Side-chain swaps in an antibody Fv against a fungal CoA-binding domain

The surface covered by this antibody was a patch of helices and neighbouring loops on a CoA-binding domain-containing protein from Pezizomycotina, with charged, polar and hydrophobic side chains close together.

Target sequence: METAIRTFFANPRFAVVGASSDTAKYGYKVFAWYLSHGLPVTGINPKTPTILEQQTVPGLDSLEAPSETSVSIITPPAITLKTVERAKELGIKVVWCQPGSENEEVLQFAKNNGITCIANGACVLVDGENGLKLAGRDWKL

Starting Fv: VH: QVQLQQWGAGLLKPSETLSLTCGVYGESILRHPWSWVRQPPGKRLEWIGEINQFGRTNYHPSLKSRVTISLDMSKNQFSLNLTSVTAADTAVYFCARINGGSYLSLDPWGQGTLVTVSS VL: DIQMTQSPSFVSASVGDRVTITCRASQGIYKFLAWYQQKPGKAPKLVIYAADKLQSGVPSRFSGSGSGTEFTLTISSLQPEDFATYYCQHPLDYISFGQGTKLEIK

Modelled complex:
């Protein structure tokens, strides 16, 4: 887990699949976490063009530098699988499945395709600051 | 280390506005989201709402029309206003910090303020 | 909304006893659950977070377990200062608390 988290925070850019404008939702809280820590983050939401005064993009295809982007995922497992399949095609190398986002099929796909996948209950809200320390990365908080 | 202290009027008449303030000591209010929780006498804790470091709010649906939570960055304080109070709003009111490093748990809490709404 | 139900509502126990308190969520919440201790006239105090992680400064006789919909708080050997009311709490999709479990001296 720690090696994967270090790899995740070594990339210069981040994205949140399942970002939400609803302040009660996990996808909002995860996106807000990146912003409050001063990390370069893109919110991905197919329907909501602006979240926390940041422009979103509708999908992974819209990322400027996918191979330099670490992706947090907050979606049901079936959607997560499609996201990780697309991530492979775009050269995204590391994803973080937030709790509830993965199943065995997602994990197996990532393993078979050389994608580093943080999962099994790891949550950026809990483990993110320690992960930034492990990667030797400063943050604003 | 971080301490919350709260103040405000404890006795209100029906239809008045409840107004409480929570002072944050030992860190900036911009480091965390903040919450208000109340506890009617002899009953469970009830979440009222929260405000994050960006000034965005989230309120319990049953209170949304009457509640406002605000930040005052210059004083390192946050506040609760609850309009049009009734006897049902009689409770001990607590402020608390939401700690993201502990799964959005509430720690620490203010000392509590008993607010009584006369009948 | 996710509803939290605690059992039992009351526990009568002696110093040195082991006590287990249960919290059930109306739908799966993974490990997004905290336990709080509240003494009369005082604010709640965080004991356990993320279902099973001990808060700093809380004695090791306290432990939490569970995931999904079923969670427990265990106190392995009660001390006089442990007599209090305990609440579970879920922090997402509008924060909700259990109704509390009062732990009283026998």
């Amino acid at each position: 887990m720690e090696t994967a988290i270090r790899t995740f925070f070594a990339n210069p850019r981040f994205a949140v699949v399942g970002a939400s404008s609803d302040t009660a939702k996990y996808g909002y809280k995860v996106f807000a976490w990146y912003l409050s820590h001063g990390l370069p983050v893109t919110g991905i939401n197919p329907k909501t063009p602006t979240i926390l005064e940041q422009q979103t993009v509708p999908g992974l295809d819209s990322l400027e530098a996918p191979s330099e982007t670490s992706v947090s995922i907050i979606t049901p497992p079936a959607i997560t699988l499609k996201t990780v399949e697309r991530a492979k095609e775009l050269g995204i190398k590391v994803v973080w499945c937030q709790p509830g986002s993965e199943n065995e099929e997602v994990l197996q796909f990532a393993k078979n395709n050389g994608i580093t996948c943080i999962a099994n209950g790891a949550c950026v809200l809990v483990d993110g600051e320690n992960g930034l320390k492990l990667a030797g990365r400063d943050w604003k908080l | 280390q971080v301490q919350l202290q709260q103040w405000g009027a404890g006795l209100l008449k029906p239809s008045e506005t409840l107004s409480l303030t929570c002072g944050v000591y030992g860190e900036s209010i911009l480091r965390h989201p903040w919450s208000w929780v109340r506890q009617p006498p002899g009953k469970r804790l009830e979440w009222i709402g929260e405000i994050n470091q960006f000034g965005r709010t989230n309120y319990h649906p049953s209170l949304k029309s009457r509640v406002t939570i605000s930040l005052d960055m210059s004083k390192n304080q946050f506040s609760l206003n609850l309009t049009s109070v009734t006897a049902a709003d009689t409770a001990v009111y607590f402020c608390a910090r939401i700690n993201g490093g502990s799964y959005l748990s509430l720690d620490p809490w203010g000392q509590g303020t008993l607010v009584t709404v006369s009948s | 909304d996710i509803q939290m139900t605690q059992s039992p509502s009351f526990v009568s126990a002696s110093v040195g006893d082991r006590v287990t308190i249960t919290c059930r969520a109306s739908q799966g919440i993974y490990k997004f659950l905290a336990w709080y201790q509240q003494k009369p006239g005082k604010a709640p105090k965080l004991v356990i977070y993320a279902a099973d992680k001990l808060q700093s400064g809380v004695p090791s006789r306290f432990s939490g377990s569970g995931s999904g919909t079923e969670f427990t708080l265990t106190i392995s050997s009660l001390q006089p200062e442990d007599f209090a009311t305990y609440y579970c709490q879920h922090p997402l999709d509008y924060i909700s608390f259990g109704q509390g479990t009062k732990l009283e001296i026998k």

All structures and binding changes here were computed, with a predicted interface standing in for any measurement. Each variant was built on and compared with the best design so far, called the reference. Antibody residues are marked HC (heavy chain) or LC (light chain), and unmarked residues belong to the target. Numbering is sequential along each chain rather than following an antibody scheme.

1. The first swap was LC aspartate 93 to asparagine, in CDR-L3. The starting design had no reliable placement on the target, so the aspartate had no known partners. Predicted affinity fell. The variant could not be placed reliably either, which left the cause unclear.

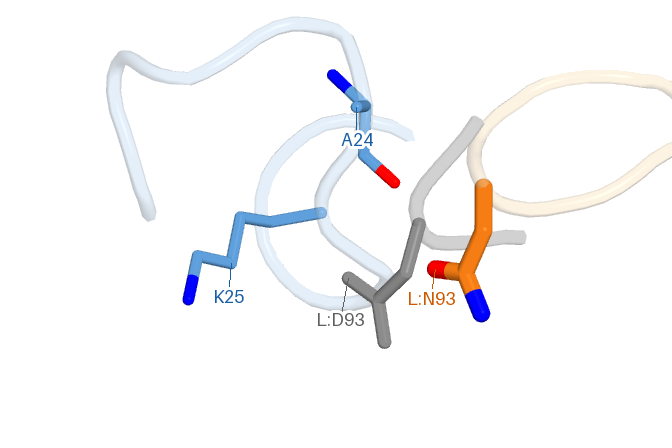
LC aspartate 93 to asparagine near Ala24 and Lys25, with the old side chain gray, the new one orange and target residues blue. These views use one predicted model apiece and draw its polar contacts as dashes; the text follows the consensus of the predictions, so the two can differ.

2. In CDR-H3, HC glycine 100 to aspartate added a charge at another position whose contacts were unknown. The swap was expected to hurt. The binding orientation stayed uncertain, so no contact could explain the loss.

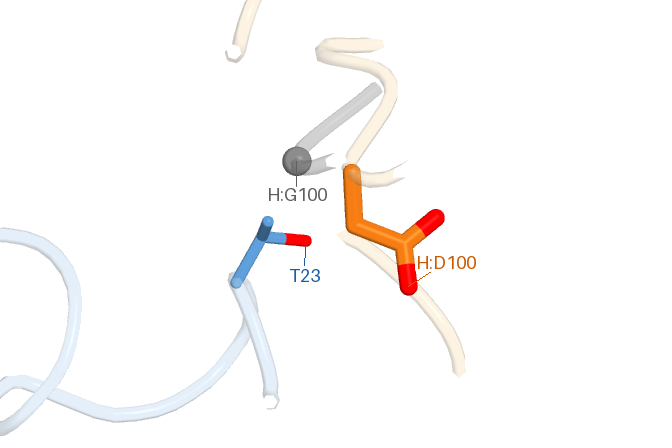
HC glycine 100 to aspartate near Thr23, with the old binder laid onto the new pose.

3. HC asparagine 52 to aspartate changed CDR-H2, again with no dependable contacts beforehand. Predicted affinity rose sharply, and this variant became the reference. The Fv now had a defined pose, with HC Asp52 hydrogen bonded to Tyr28. A carboxylate accepts a bond from a tyrosine hydroxyl more strongly than an amide does, which may have anchored the loop.

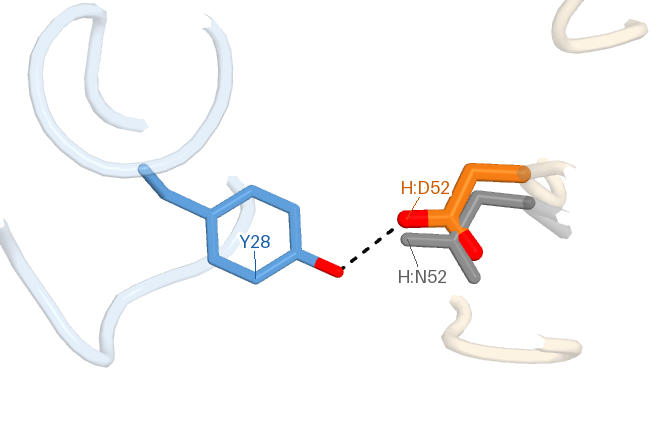
HC asparagine 52 to aspartate, shown with Tyr28.

4. Next came HC arginine 56 to lysine, in CDR-H2. The arginine had rested against Tyr28 and Leu52 and formed a salt bridge with Glu53. Predicted affinity rose, and the lysine was carried forward. It lay against Thr23 and Leu52 without the salt bridge, while HC Thr57 lost a backbone hydrogen bond to Thr23 and HC Asn58 eased away from Ala24. These contacts did not explain the gain.

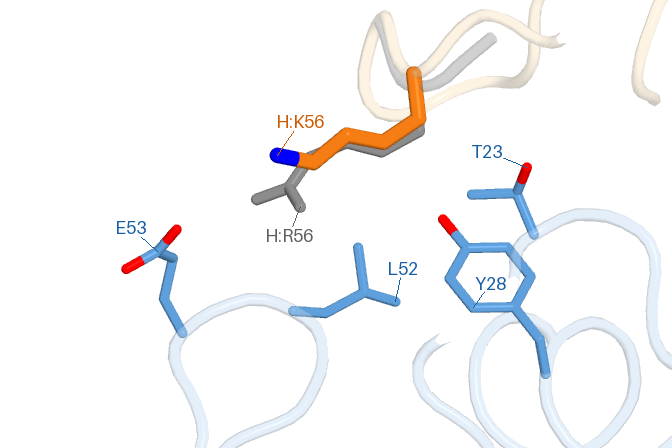
HC arginine 56 to lysine among Thr23, Tyr28, Leu52 and Glu53.

5. HC glycine 100 to valine replaced a residue that only grazed Leu125 and Val126. Predicted affinity was essentially unchanged, so the reference stayed. The valine made the same faint contacts, and HC Tyr103 lost its packing with Pro99. The added hydrophobic surface apparently found little to cover.

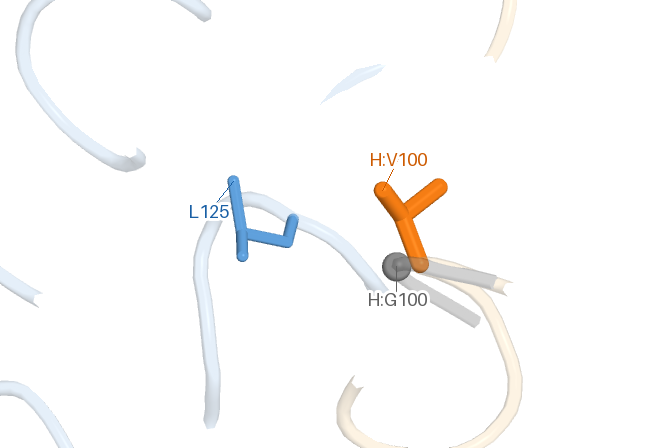
HC glycine 100 to valine beside Leu125.

6. This variant combined HC glutamate 50 to alanine, in CDR-H2, with LC tyrosine 30 to phenylalanine, in CDR-L1. The glutamate had formed a salt bridge with Lys29, and the tyrosine had leaned on Pro99 and Gly100. Together they were expected to hurt badly, and the pose became uncertain. Removing the countercharge for Lys29 was a plausible cause, but neither swap was tried alone.

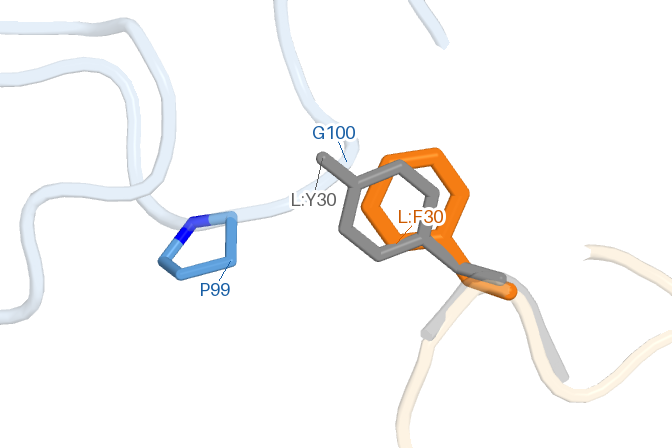
LC tyrosine 30 to phenylalanine near Pro99 and Gly100, with the variant laid onto the earlier design's pose.

7. HC phenylalanine 54 to tryptophan, in CDR-H2, was paired with LC phenylalanine 32 to glycine, in CDR-L1. The HC ring had nestled among Ala32, Leu35, Ser36 and Leu52, while the LC ring had met Tyr26. Predicted affinity fell steeply, and no dependable pose remained. The larger ring may have fitted poorly, or glycine may have left a gap at Tyr26; the two effects could not be separated.

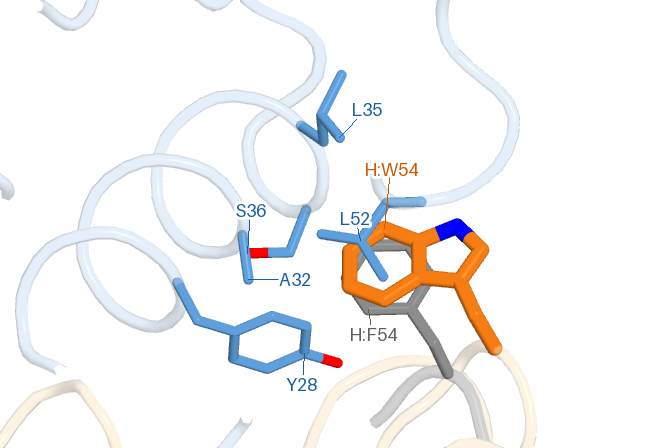
HC phenylalanine 54 to tryptophan, with Tyr28, Ala32, Leu35, Ser36 and Leu52.

8. LC aspartate 93 to asparagine returned on the current reference, where the aspartate had a backbone-to-backbone hydrogen bond with Ala24 and a salt bridge with Lys25. Predicted affinity fell. Asparagine kept the backbone bond but lost the salt bridge, and new contacts from HC residues 56 to 58 did not compensate. Since the two side chains are similar in shape, the missing charge was the likely cause.

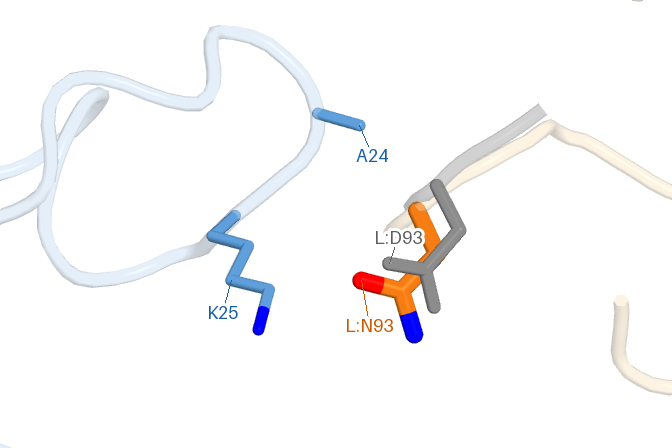
LC aspartate 93 to asparagine beside Ala24 and Lys25.

9. LC aspartate 93 to threonine replaced the same partner of Ala24 and Lys25. This time the fall in predicted affinity was large. Again the backbone bond survived and the salt bridge did not, despite added contacts from HC Lys56 and HC Thr57. Lost charge fitted both results, though the contacts did not show why threonine fared worse than asparagine.

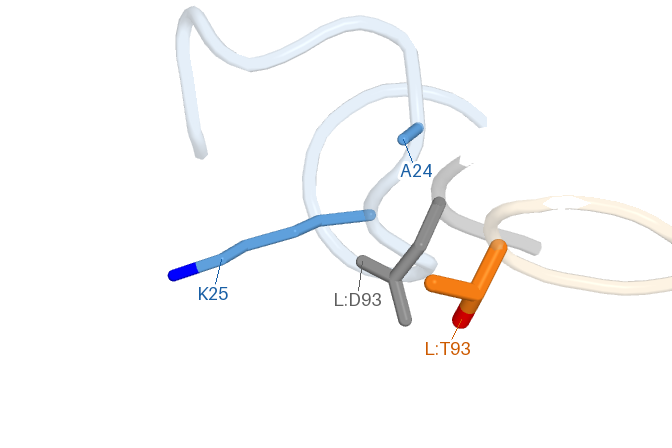
LC aspartate 93 to threonine beside Ala24 and Lys25.

10. HC threonine 57 to isoleucine, in CDR-H2, came with HC leucine 104 to glutamine, in CDR-H3. The threonine had brushed Thr23, and the leucine had sat against Lys29 and Leu125. The pair was expected to hurt considerably. HC Ile57 made a backbone hydrogen bond to Thr23, but HC Gln104 kept only a glancing contact with Leu125. HC Tyr103 also left Pro99, and LC Asp93 lost its bond to Ala24. A polar amide may have suited the leucine's greasy surroundings poorly, although neither swap was isolated.

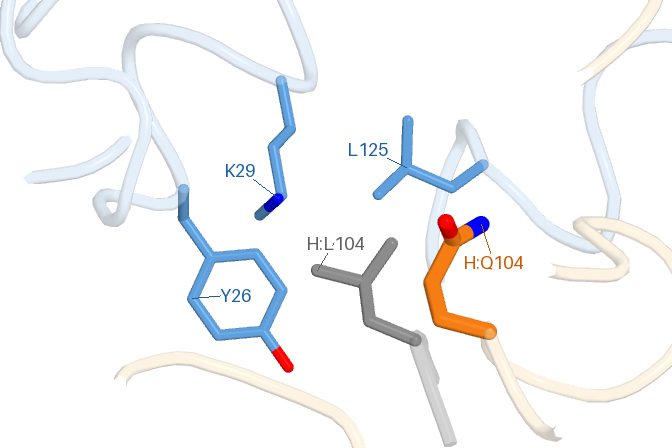
HC leucine 104 to glutamine, with Tyr26, Lys29 and Leu125.

11. HC asparagine 58 to tryptophan enlarged a CDR-H2 residue that had only skimmed Thr23 and Ala24. Predicted affinity fell a long way. The Fv could no longer be placed with confidence, perhaps because there was too little room for an indole ring beside that target loop.

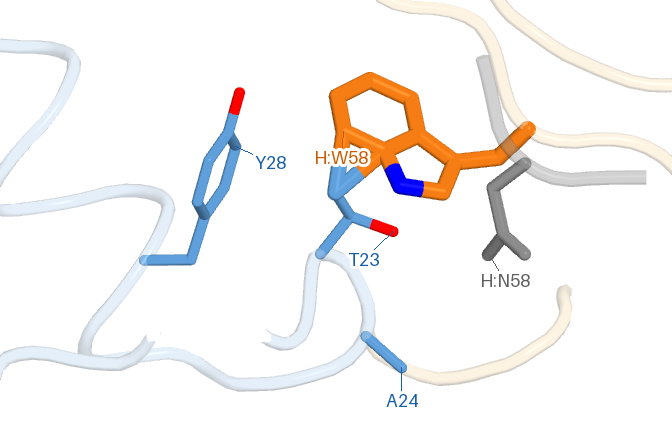
HC asparagine 58 to tryptophan near Thr23, Ala24 and Tyr28.

12. HC glutamine 53 to lysine altered a CDR-H2 side chain that both touched Ser36 and hydrogen bonded to it. The swap was expected to hurt. Lysine still touched Ser36 but made no hydrogen bond, and extra contacts from HC residues 56 to 58 did not make up for it. An amide, able to both donate and accept, probably matched the serine better.

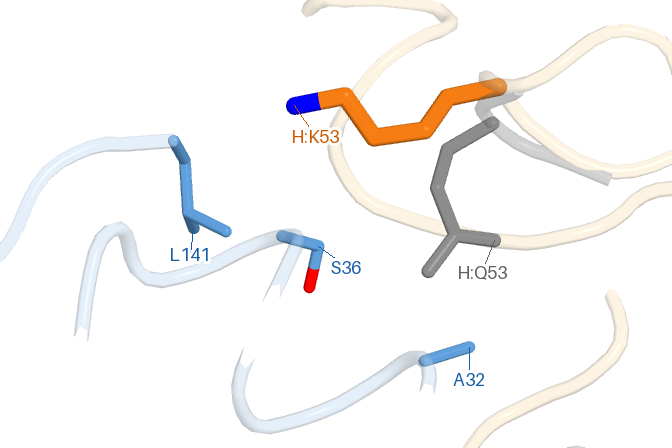
HC glutamine 53 to lysine, with Ala32, Ser36 and Leu141.

13. HC phenylalanine 54 to isoleucine, made alone, replaced the ring lying among Ala32, Leu35, Ser36 and Leu52. Predicted affinity fell heavily, and the pose became unreliable. Hydrophobicity alone seemed insufficient here, as a shorter, branched side chain probably could not span the same surface.

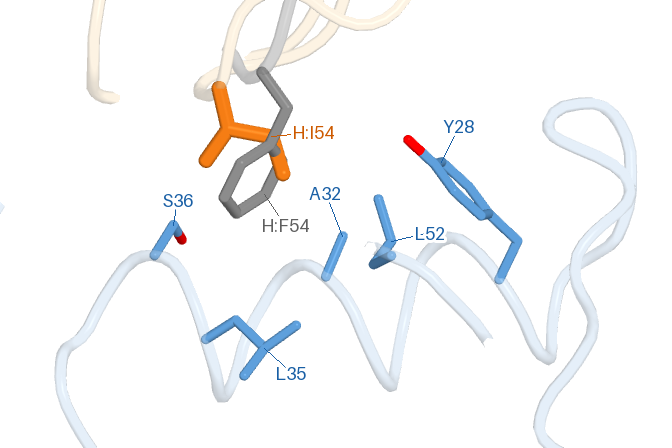
HC phenylalanine 54 to isoleucine, with Tyr28, Ala32, Leu35, Ser36 and Leu52.

14. HC glycine 100 to valine was combined with LC lysine 31 to leucine, in CDR-L1. The glycine had grazed Leu125 and Val126, and the lysine had no consistent partner. Predicted affinity rose, and both swaps entered the reference. LC Leu31 lightly touched Pro99 and Gly121, HC Val100 kept the faint contacts, and HC Tyr103 again left Pro99. Because valine alone had been neutral, the leucine probably supplied the gain, perhaps by putting a nonpolar group in place of an unpaired charge.

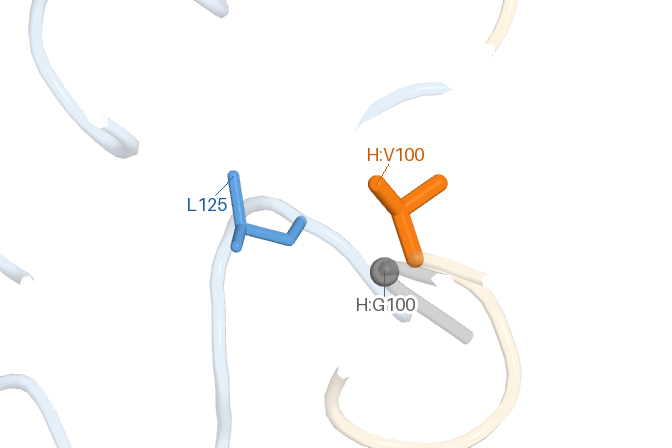
HC glycine 100 to valine beside Leu125.

15. HC tyrosine 103 to serine removed a CDR-H3 ring that lay on Cys123 and Val126, from a residue hydrogen bonded to the Gly121 backbone. A large fall in predicted affinity followed. The pose shifted, with HC Ser103 bonding to the Leu125 backbone and touching Val126, and LC Phe32 moving onto Cys123, Leu125 and Val126. HC Arg31 lost its salt bridge with Glu129, and HC Gln53 and HC Phe54 lost their packing with Ser36. The tyrosine's bulk and reach had apparently helped set the whole orientation.

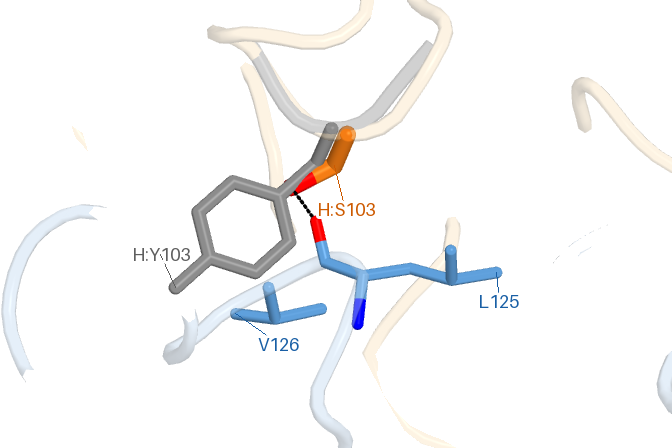
HC tyrosine 103 to serine near Leu125 and Val126, with the old binder laid onto the new pose.

16. HC arginine 31 to lysine, in CDR-H1, accompanied HC phenylalanine 54 to tryptophan. The arginine had paired with Glu129, and the phenylalanine had covered Ala32, Leu35, Ser36 and Leu52. The combination was expected to hurt greatly. HC Lys31 found no steady partner, HC Trp54 kept only Leu35 and Leu52, and HC Gln53 no longer packed against Ser36. Lysine's shorter reach, a poorly fitting ring or both could have been responsible.

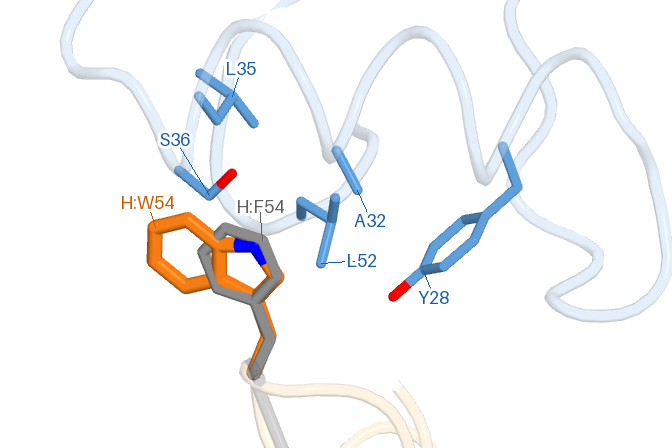
HC phenylalanine 54 to tryptophan, with Tyr28, Ala32, Leu35, Ser36 and Leu52.

The best design overall was variant 14, carrying HC Asp52, HC Lys56, HC Val100 and LC Leu31. Its interface was modelled confidently, and its predicted affinity was far above that of the start.

Final Fv: VH: QVQLQQWGAGLLKPSETLSLTCGVYGESILRHPWSWVRQPPGKRLEWIGEIDQFGKTNYHPSLKSRVTISLDMSKNQFSLNLTSVTAADTAVYFCARINVGSYLSLDPWGQGTLVTVSS VL: DIQMTQSPSFVSASVGDRVTITCRASQGIYLFLAWYQQKPGKAPKLVIYAADKLQSGVPSRFSGSGSGTEFTLTISSLQPEDFATYYCQHPLDYISFGQGTKLEIK

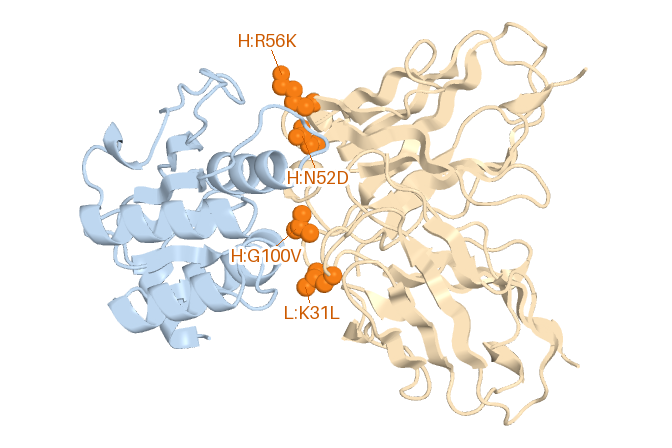
The whole final complex, with the target pale blue, the binder pale orange and side chains that differ from the start as orange spheres.

For this target, the predictions favored well-placed acids: HC Asp52 at Tyr28 and LC Asp93 at Lys25. The salt bridges from HC Glu50 to Lys29 and HC Arg31 to Glu129 also looked worth keeping, though they were only altered in double swaps. Position HC 53 preferred glutamine for bonding to Ser36, and HC 56 did better with lysine than arginine.

The favored packing came from a phenylalanine at HC 54, against the Ala32 to Ser36 helix and Leu52, and a tyrosine at HC 103, across Gly121, Cys123 and Val126. Less directly supported were HC Leu104 at Leu125, LC Phe32 and LC Leu92 at Tyr26, and LC Tyr30 and LC Leu31 along the loop holding Pro99 and Gly100. HC 100 tolerated glycine or valine. The predictions argued against neutralizing LC 93, shrinking either key HC ring or putting tryptophan at HC 58, and lent no support to tryptophan at HC 54.